A binder for this site on a bacterial nucleotidyltransferase substrate binding protein has to cover a nonpolar helical patch of alanine, valine, leucine and methionine while accommodating the acidic side chains around it. Burying nonpolar surface usually pays, but burying a carboxylate without a partner is costly.

Nothing was measured in a lab: all structures and outcomes here were computed.

Target: MREALIAHLAAIRQMMRAADQDYAALLAQPIDTAWLQSYDHQRIVNSFLFNYLKIQDKMGAELFRALLREWRELDDDAMPMIDVLNRLEKLGIIDSVQTWDELREVRNAITHEYPDDEALRLANIQMALDGYRHMQAILHRIEERLSGNATTLPGTAP

Starting minibinder: MFSKELEKFAKSLEKFLDEKSKKAKTKKDKHKIFLLKMFLKRYKKGEKEAFPFFEYFFKNFFQ

Predicted complex (target, then binder):
């Protein structure tokens, strides 16, 4: 139903507004292990990673199925996730099932803390920044497709 | 100057990392290899800053 799709999009946009602020702060300078020693900088990182987790979980668990349902591409509500991802790839919403799986690996890594391995934590943060950019791109493609379905025919534009 | 030689080197590293991933015994080691592969993938797509990250983490992960 279209109402659920709209609600999922609104929730993700709200989480992205918060994550965008942290993302911008993290991109404003090179991040190294010395930078991460600041308590305030760790708070920015933790806030970003928390929203990254929530956004990806919402996209994978709820948004993708609601989108396919809206487009009448969902076989049923029990459609396996691999089949949902294959359909989204075919429709051009995600680059590939493998790309989405890579985003999930980043998400899973965020939940594992290795306090004695500062290099590993820094690598996880760098990859989460890249993964967030990919999720932004997926959402933009979805929004463009939903807008395009509502637009007038191309031949009527000046 | 660097594109063809670096691309060949990157392919060799990817193969090395694939073999290491198959033999890795802990989640931590598998994840480190995953991260290195992702930095190489970003570099191959034109993100120049990904290669300094790859070098730093490779040295730290495979001392």
């Amino acid at each position: 139903m279209r109402e659920a799709l709209i609600a999922h999009l609104a929730a993700i946009r709200q989480m992205m507004r918060a994550a965008d602020q942290d993302y911008a702060a993290l991109l404003a300078q090179p991040i190294d292990t010395a930078w991460l020693q600041s308590y305030d900088h760790q708070r920015i990182v933790n806030s970003f990673l928390f929203n990254y987790l929530k956004i990806q979980d919402k996209m994978g668990a709820e948004l993708f199925r609601a989108l396919l349902r809206e487009w009448r591409e969902l076989d049923d509500d029990a459609m396996p996730m691999i089949d949902v991802l294959n359909r989204l790839e075919k429709l051009g919403i995600i680059d590939s099932v493998q790309t989405w799986d890579e985003l999930r690996e980043v998400r899973n890594a965020i939940t594992h803390e290795y306090p004695d391995d500062e290099a590993l934590r820094l690598a996880n943060i760098q990859m989460a920044l890249d993964g967030y950019r990919h999720m932004q791109a997926i959402l933009h493609r979805i929004e463009e497709r939903l807008s395009g379905n509502a637009t007038t025919l191309p031949g009527t534009a000046p | 100057m660097f594109s063809k030689e670096l691309e060949k080197f990157a392919k060799s590293l990817e193969k090395f990392l694939d073999e290491k991933s198959k033999k890795a015994k802990t989640k931590k080691d598998k994840h480190k290899i995953f991260l290195l592969k992702m930095f190489l993938k970003r570099y191959k797509k034109g993100e120049k800053e990904a290669f300094p990250f790859f070098e730093y983490f490779f040295k730290n992960f495979f001392q």

The binder had 63 residues, so higher numbers always belong to the target. Each mutant was built on and compared with the best design so far, called the reference.

## Mutant 1

The binder received H31L/R42M/F53Q, and predicted binding improved. On helix 2, Leu31 gave up histidine's hydrogen bond to target Asn124 but added nonpolar contact with Leu120, while Met42 lay against Met127 and Asp130 as arginine had. On helix 3, Gln53 hydrogen-bonded to target Gln126, plausibly suiting that amide better than phenylalanine did. The edits were carried forward together.

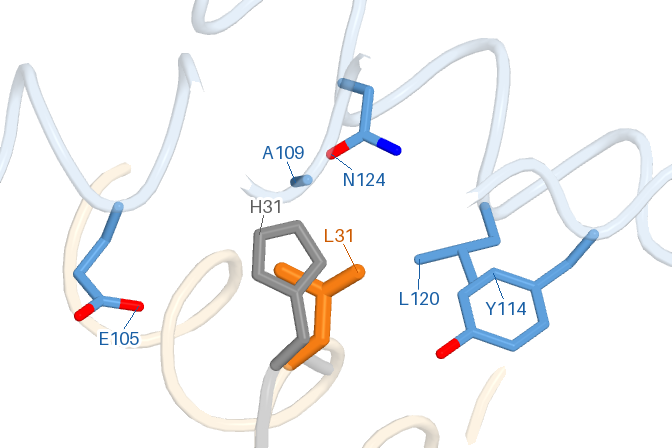
H31L near target Ala109, Leu120 and Asn124, with the old side chain gray, the new one orange and target residues blue. Dashes in these pictures mark polar contacts in a single prediction; the discussion ignores those that don't recur across predictions.

## Mutant 2

L31I/K41N/Y56V left the predicted hold far looser than the reference's. Asn41 lost lysine's salt bridge to target Glu102, a likely cost. Ile31 touched His112 instead of Leu120, and Val56 lost tyrosine's glancing contacts. A new hydrogen bond from binder Lys27 to His112 evidently did not compensate.

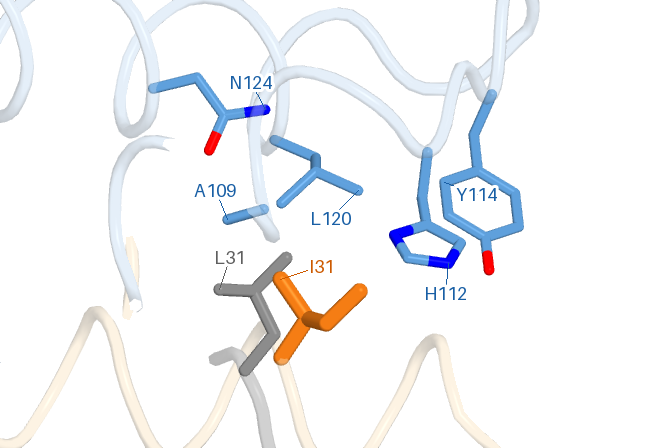
L31I beside target Ala109, His112 and Leu120.

## Mutant 3

With K28E/L31H/M42R/Q53F, the reference remained the better predicted binder. Besides undoing mutant 1, this replaced the salt bridge between binder Lys28 and target Asp117 with neighboring negative charges. Repulsion probably hurt, though the reversions alone could explain the decline.

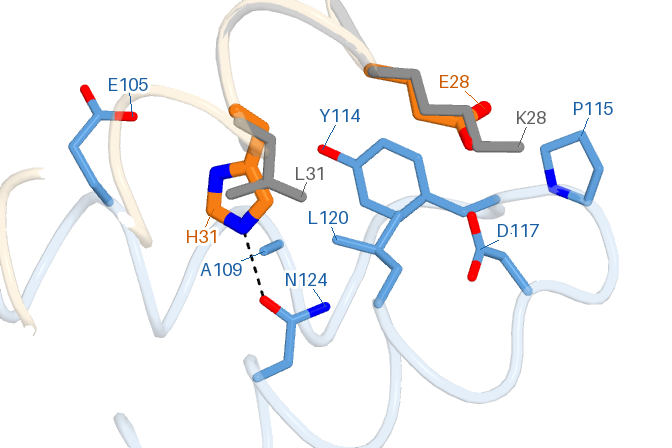
K28E and L31H near target Tyr114, Asp117 and Asn124.

## Mutant 4

For L35F/M38F/F39Y/F61V, predicted affinity fell sharply, and the binder could not be placed reliably. Binder Leu35, Met38 and Phe39 had surrounded target Met127, so enlarging them together may have crowded it. Valine also offered less surface than Phe61 for covering Ala119 and Leu120.

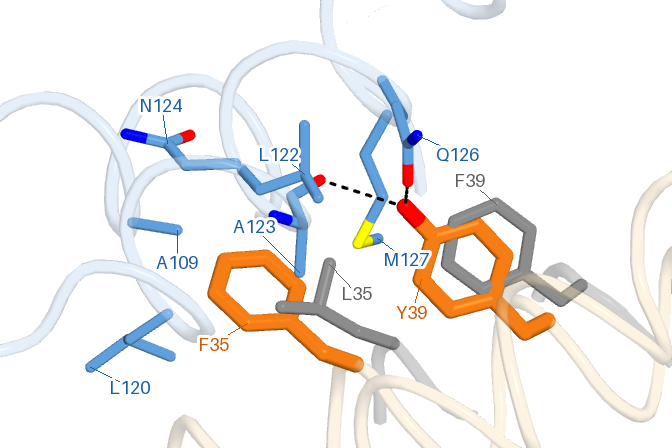
L35F and F39Y with target Ala123, Gln126 and Met127.

## Mutant 5

The edits K32R/F61P/F62L brought a large loss of predicted binding, with no trustworthy bound arrangement. Binder Lys32 had paired with target Asp117, and Phe61 had covered Ala119 and Leu120, whereas Phe62 had no lasting contact. Arginine preserved the charge, so I would suspect proline, which removed a ring and may have disrupted the end of helix 3.

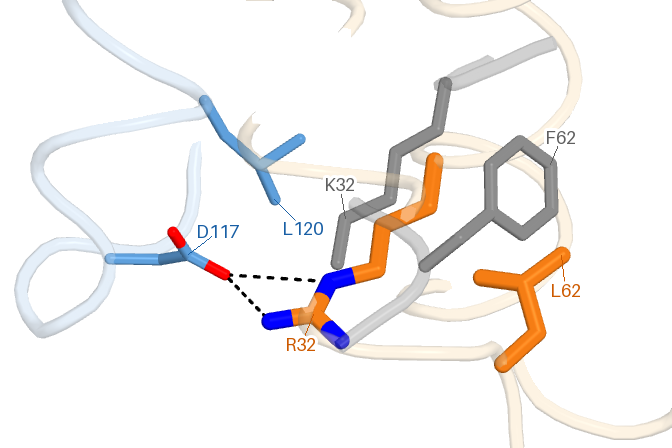
K32R and F62L with target Asp117 and Leu120.

## Mutant 6

F16W/L35A/E47N/P52N tightened the modelled hold and became the reference. Ala35 kept contact with target Met127 but not Ala123, and binder Phe34 now reached Met127, perhaps because the smaller neighbor let helix 2 settle differently. In the loop, Asn47 removed a negative charge near target Asp130, along with a salt bridge to Arg133. Positions 16 and 52 made no stable target contact.

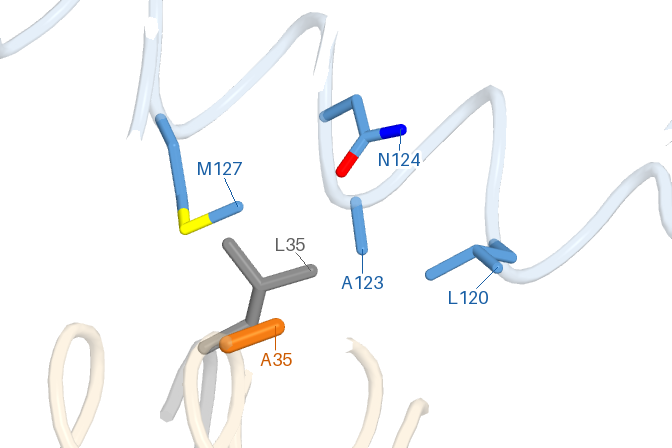
L35A facing target Ala123 and Met127.

## Mutant 7

Against K20E/A35L/N47K/Q53M, the reference was predicted to bind better. Leu35 regained target Ala123 while binder Phe34 lost Met127, reversing the previous rearrangement. Met53 touched Gln126 without glutamine's hydrogen bond. Either change could have mattered, while positions 20 and 47 stayed off the interface.

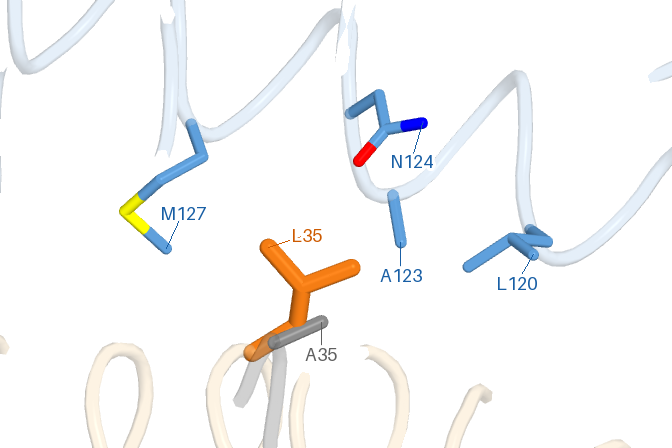
A35L near target Leu120, Ala123 and Met127.

## Mutant 8

For L31V/M38Y/F57Y, predicted affinity was about the same, so the reference stayed. Val31 added contact with target Leu120, Tyr38 left Glu102 for Val106 and a hydrogen bond to Asp130, and Tyr57 bonded to the Ala123 backbone. The new bonds may only have repaid the cost of stripping water from the hydroxyls.

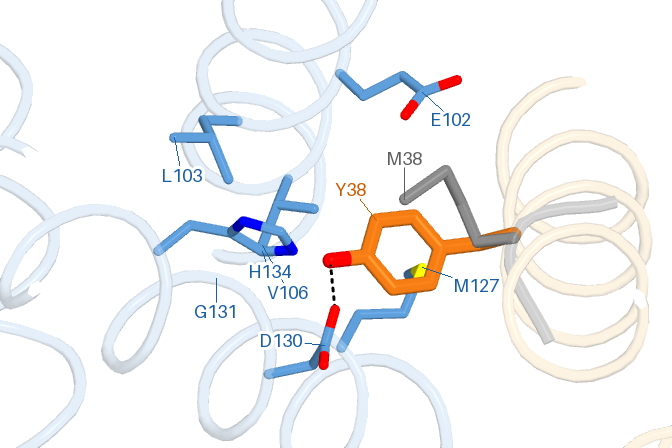
M38Y among target Glu102, Val106, Met127 and Asp130.

## Mutant 9

Introducing F34H/M38A/M42V severely impaired predicted binding and left the docking uncertain. All the original side chains had touched target Met127, with Phe34 also covering Glu105 and Val106. Smaller or more polar replacements probably removed too much of this nonpolar cover.

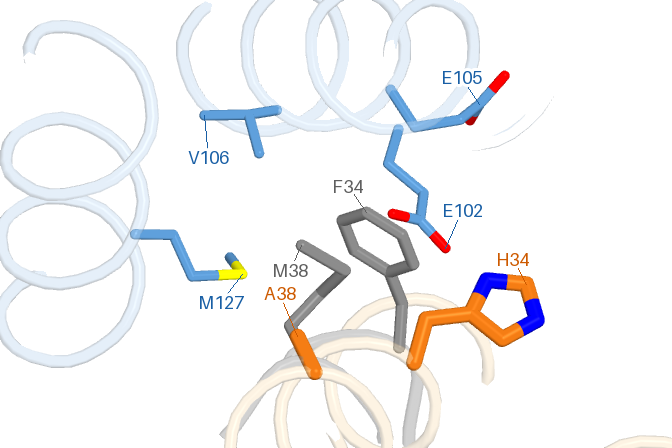
F34H and M38A laid onto the reference's pose, near target Val106 and Met127.

## Mutant 10

K27R/F34I/M42L/F57L made the expected hold much weaker, and no dependable complex emerged. Binder Lys27 had touched target His112, Phe34 and Met42 had met Met127, and Phe57 had spanned Ala119, Leu122 and Ala123. Charge and nonpolar character were conserved, which suggests that shape mattered too.

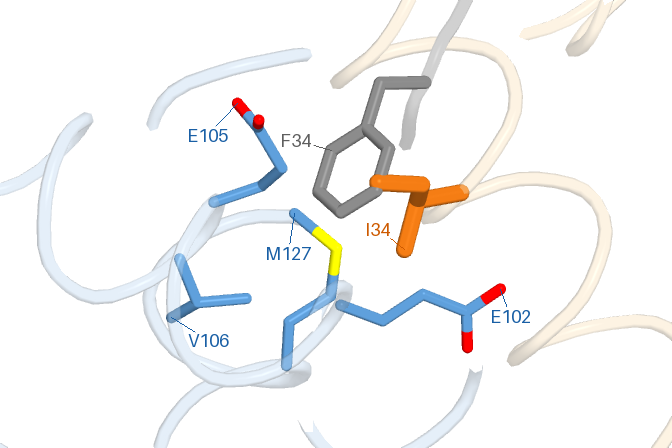
F34I beside target Glu105, Val106 and Met127.

## Mutant 11

With K27L/K32Y/A35L/M42H, the reference was by far the better predicted binder. The mutant's position was unresolved, but it had lost the lysines that met target His112 and Asp117, regained bulk at 35, and put a polar ring where methionine had covered Met127. Any of these could have contributed.

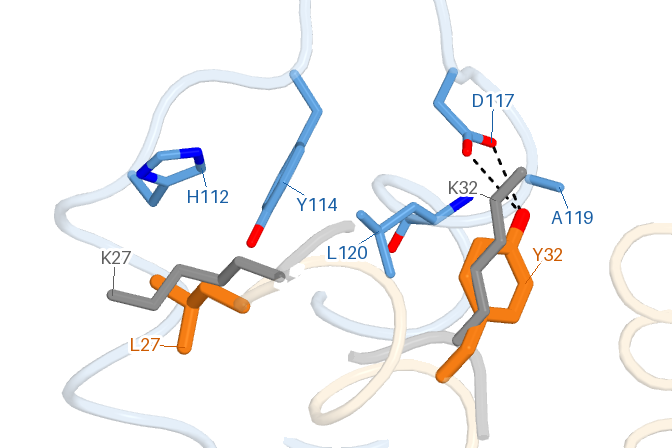
K32Y and K27L near target His112, Asp117 and Leu120.

## Mutant 12

For K28V/L31Y/F39W, computed affinity dropped steeply. Val28 could not keep lysine's salt bridges to target Asp116 and Asp117, a plausible cause. Tyr31 spread onto Asn108 and His112, and Trp39 kept phenylalanine's partners, but binder Phe34 slipped off Met127.

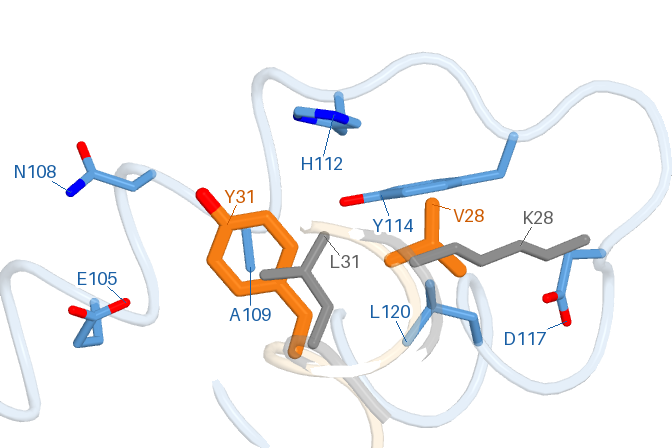
K28V and L31Y near target Asn108, His112 and Asp117.

## Mutant 13

The binder was changed by K44L/N60E/Q63P, and predicted binding improved, making this the reference. Glu60 rested on target Ala119 as asparagine had, and positions 44 and 63 had no persistent partner before or after. The contacts did not explain the gain.

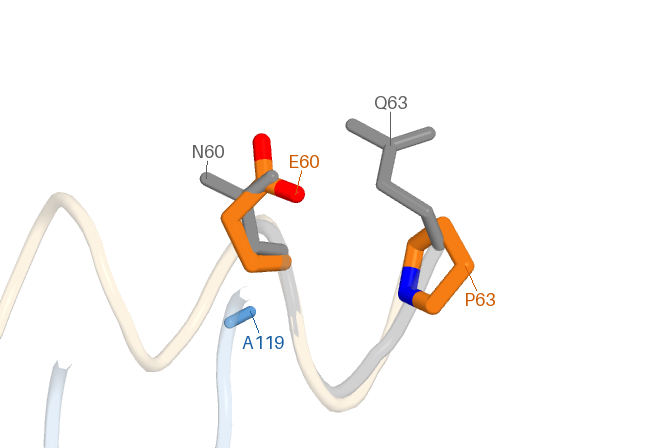
N60E and Q63P with target Ala119.

## Mutant 14

E14Q/K20E/Y43F left the predicted hold roughly as it was and was not kept. Positions 14 and 20 on helix 1 and 43 on helix 2 lay outside the interface in both designs, which probably explains the tolerance.

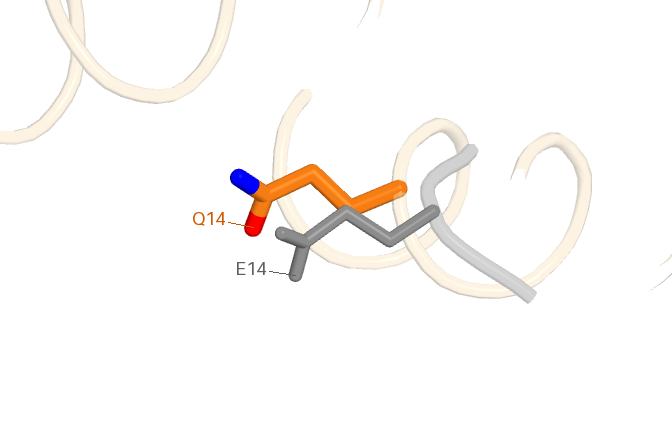
E14Q, with no target residue close enough to draw.

## Mutant 15

Against K27V/K28R/A35Y/F61M, the reference remained the stronger predicted binder. Arg28 preserved the salt bridges, and Tyr35 made broad contact, including a hydrogen bond to target Asn124. However, Val27 lost lysine's hydrogen bond to His112, Met61 let go of Ala119 and Leu120, and binder Phe34 lost Met127. Tyrosine may have gained its contacts at its neighbors' expense.

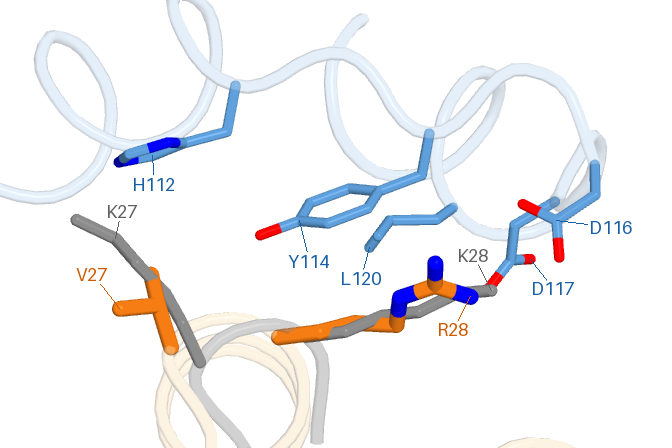
K28R and K27V beside target His112, Asp116 and Asp117.

## Mutant 16

For K27Y/K28W/F39L/K41H, predicted affinity was greatly diminished, with no credible binding geometry. The edits removed the lysines serving target His112, Asp116, Asp117 and Glu102, plus the ring covering Ala123, Gln126 and Met127. Weakening the rim and the center together was probably too much.

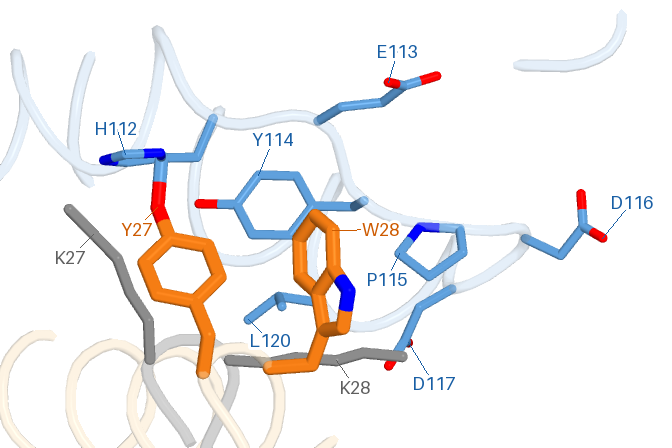
K28W and K27Y near target His112, Tyr114 and Asp117.

## Mutant 17

Making L6D/E7I/L31Q/Y43F had little net effect on predicted binding, and the reference stood. Gln31 traded contact with target Ala109 for a hydrogen bond to Tyr114, perhaps offsetting the lost links from binder Lys27 to His112 and Lys28 to Asp116. The other edited positions did not engage the target.

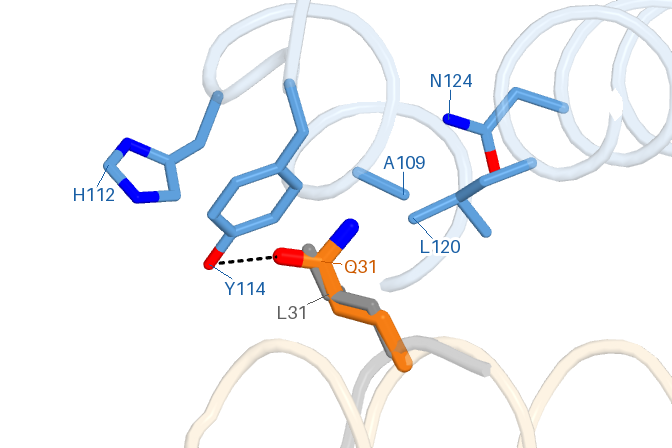
L31Q near target Ala109 and Tyr114.

## Mutant 18

K28Y/M42Y/F57M/F61M loosened the predicted hold. Tyr28 hydrogen-bonded to target Asp117 but gave up the salt bridges, while Tyr42 kept methionine's partners. On helix 3, Met57 lost Leu122 and Met61 disengaged, so both poorer charge pairing and thinner packing were plausible causes.

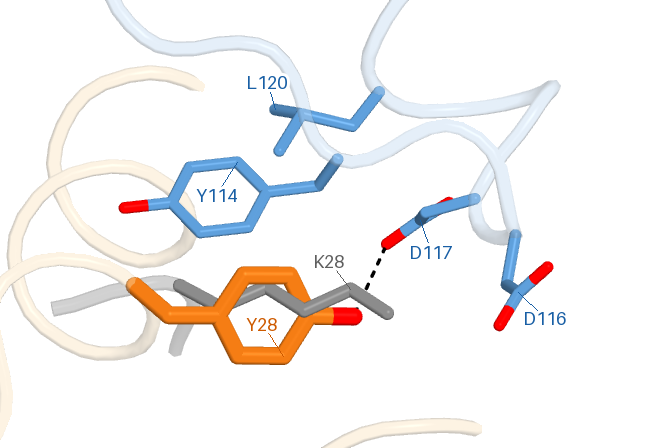
K28Y beside target Tyr114, Asp116 and Asp117.

## What the predictions favor

The best design was mutant 13, which carried the edits of mutants 1 and 6 and was predicted to bind far better than the start.

Final sequence: MFSKELEKFAKSLEKWLDEKSKKAKTKKDKLKIFALKMFLKMYLKGNKEAFNQFEYFFKEFFP

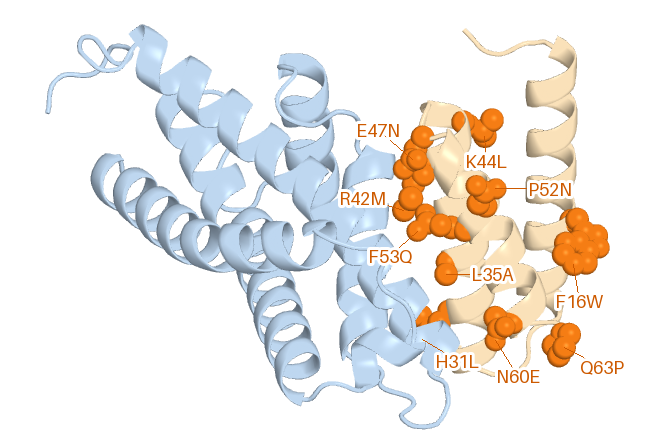
The final complex, with the target pale blue, the binder pale orange and side chains that differ from the start as orange spheres.

Because edits came in groups, preferences at single positions remain inferences. At the center, the predictions favor a nonpolar helix 2 face around target Met127, made of binder Phe34, Met38, Phe39 and Met42, with a small alanine at 35. On helix 3, they favor aromatic rings at 57 and 61 over target Ala119, Leu120, Leu122 and Ala123, and a hydrogen-bonding Gln53 opposite Gln126.

At the rim, they favor positive charge: binder Lys28 and Lys32 toward the loop bearing Asp116 and Asp117, and Lys41 toward Glu102, with Lys27 hydrogen-bonding to His112. Position 31 appeared more forgiving, accepting leucine, valine or glutamine. The changes to avoid are removing the rim lysines, replacing the interface phenylalanines with smaller side chains, and adding bulk at 35, even when the substitute makes new contacts of its own.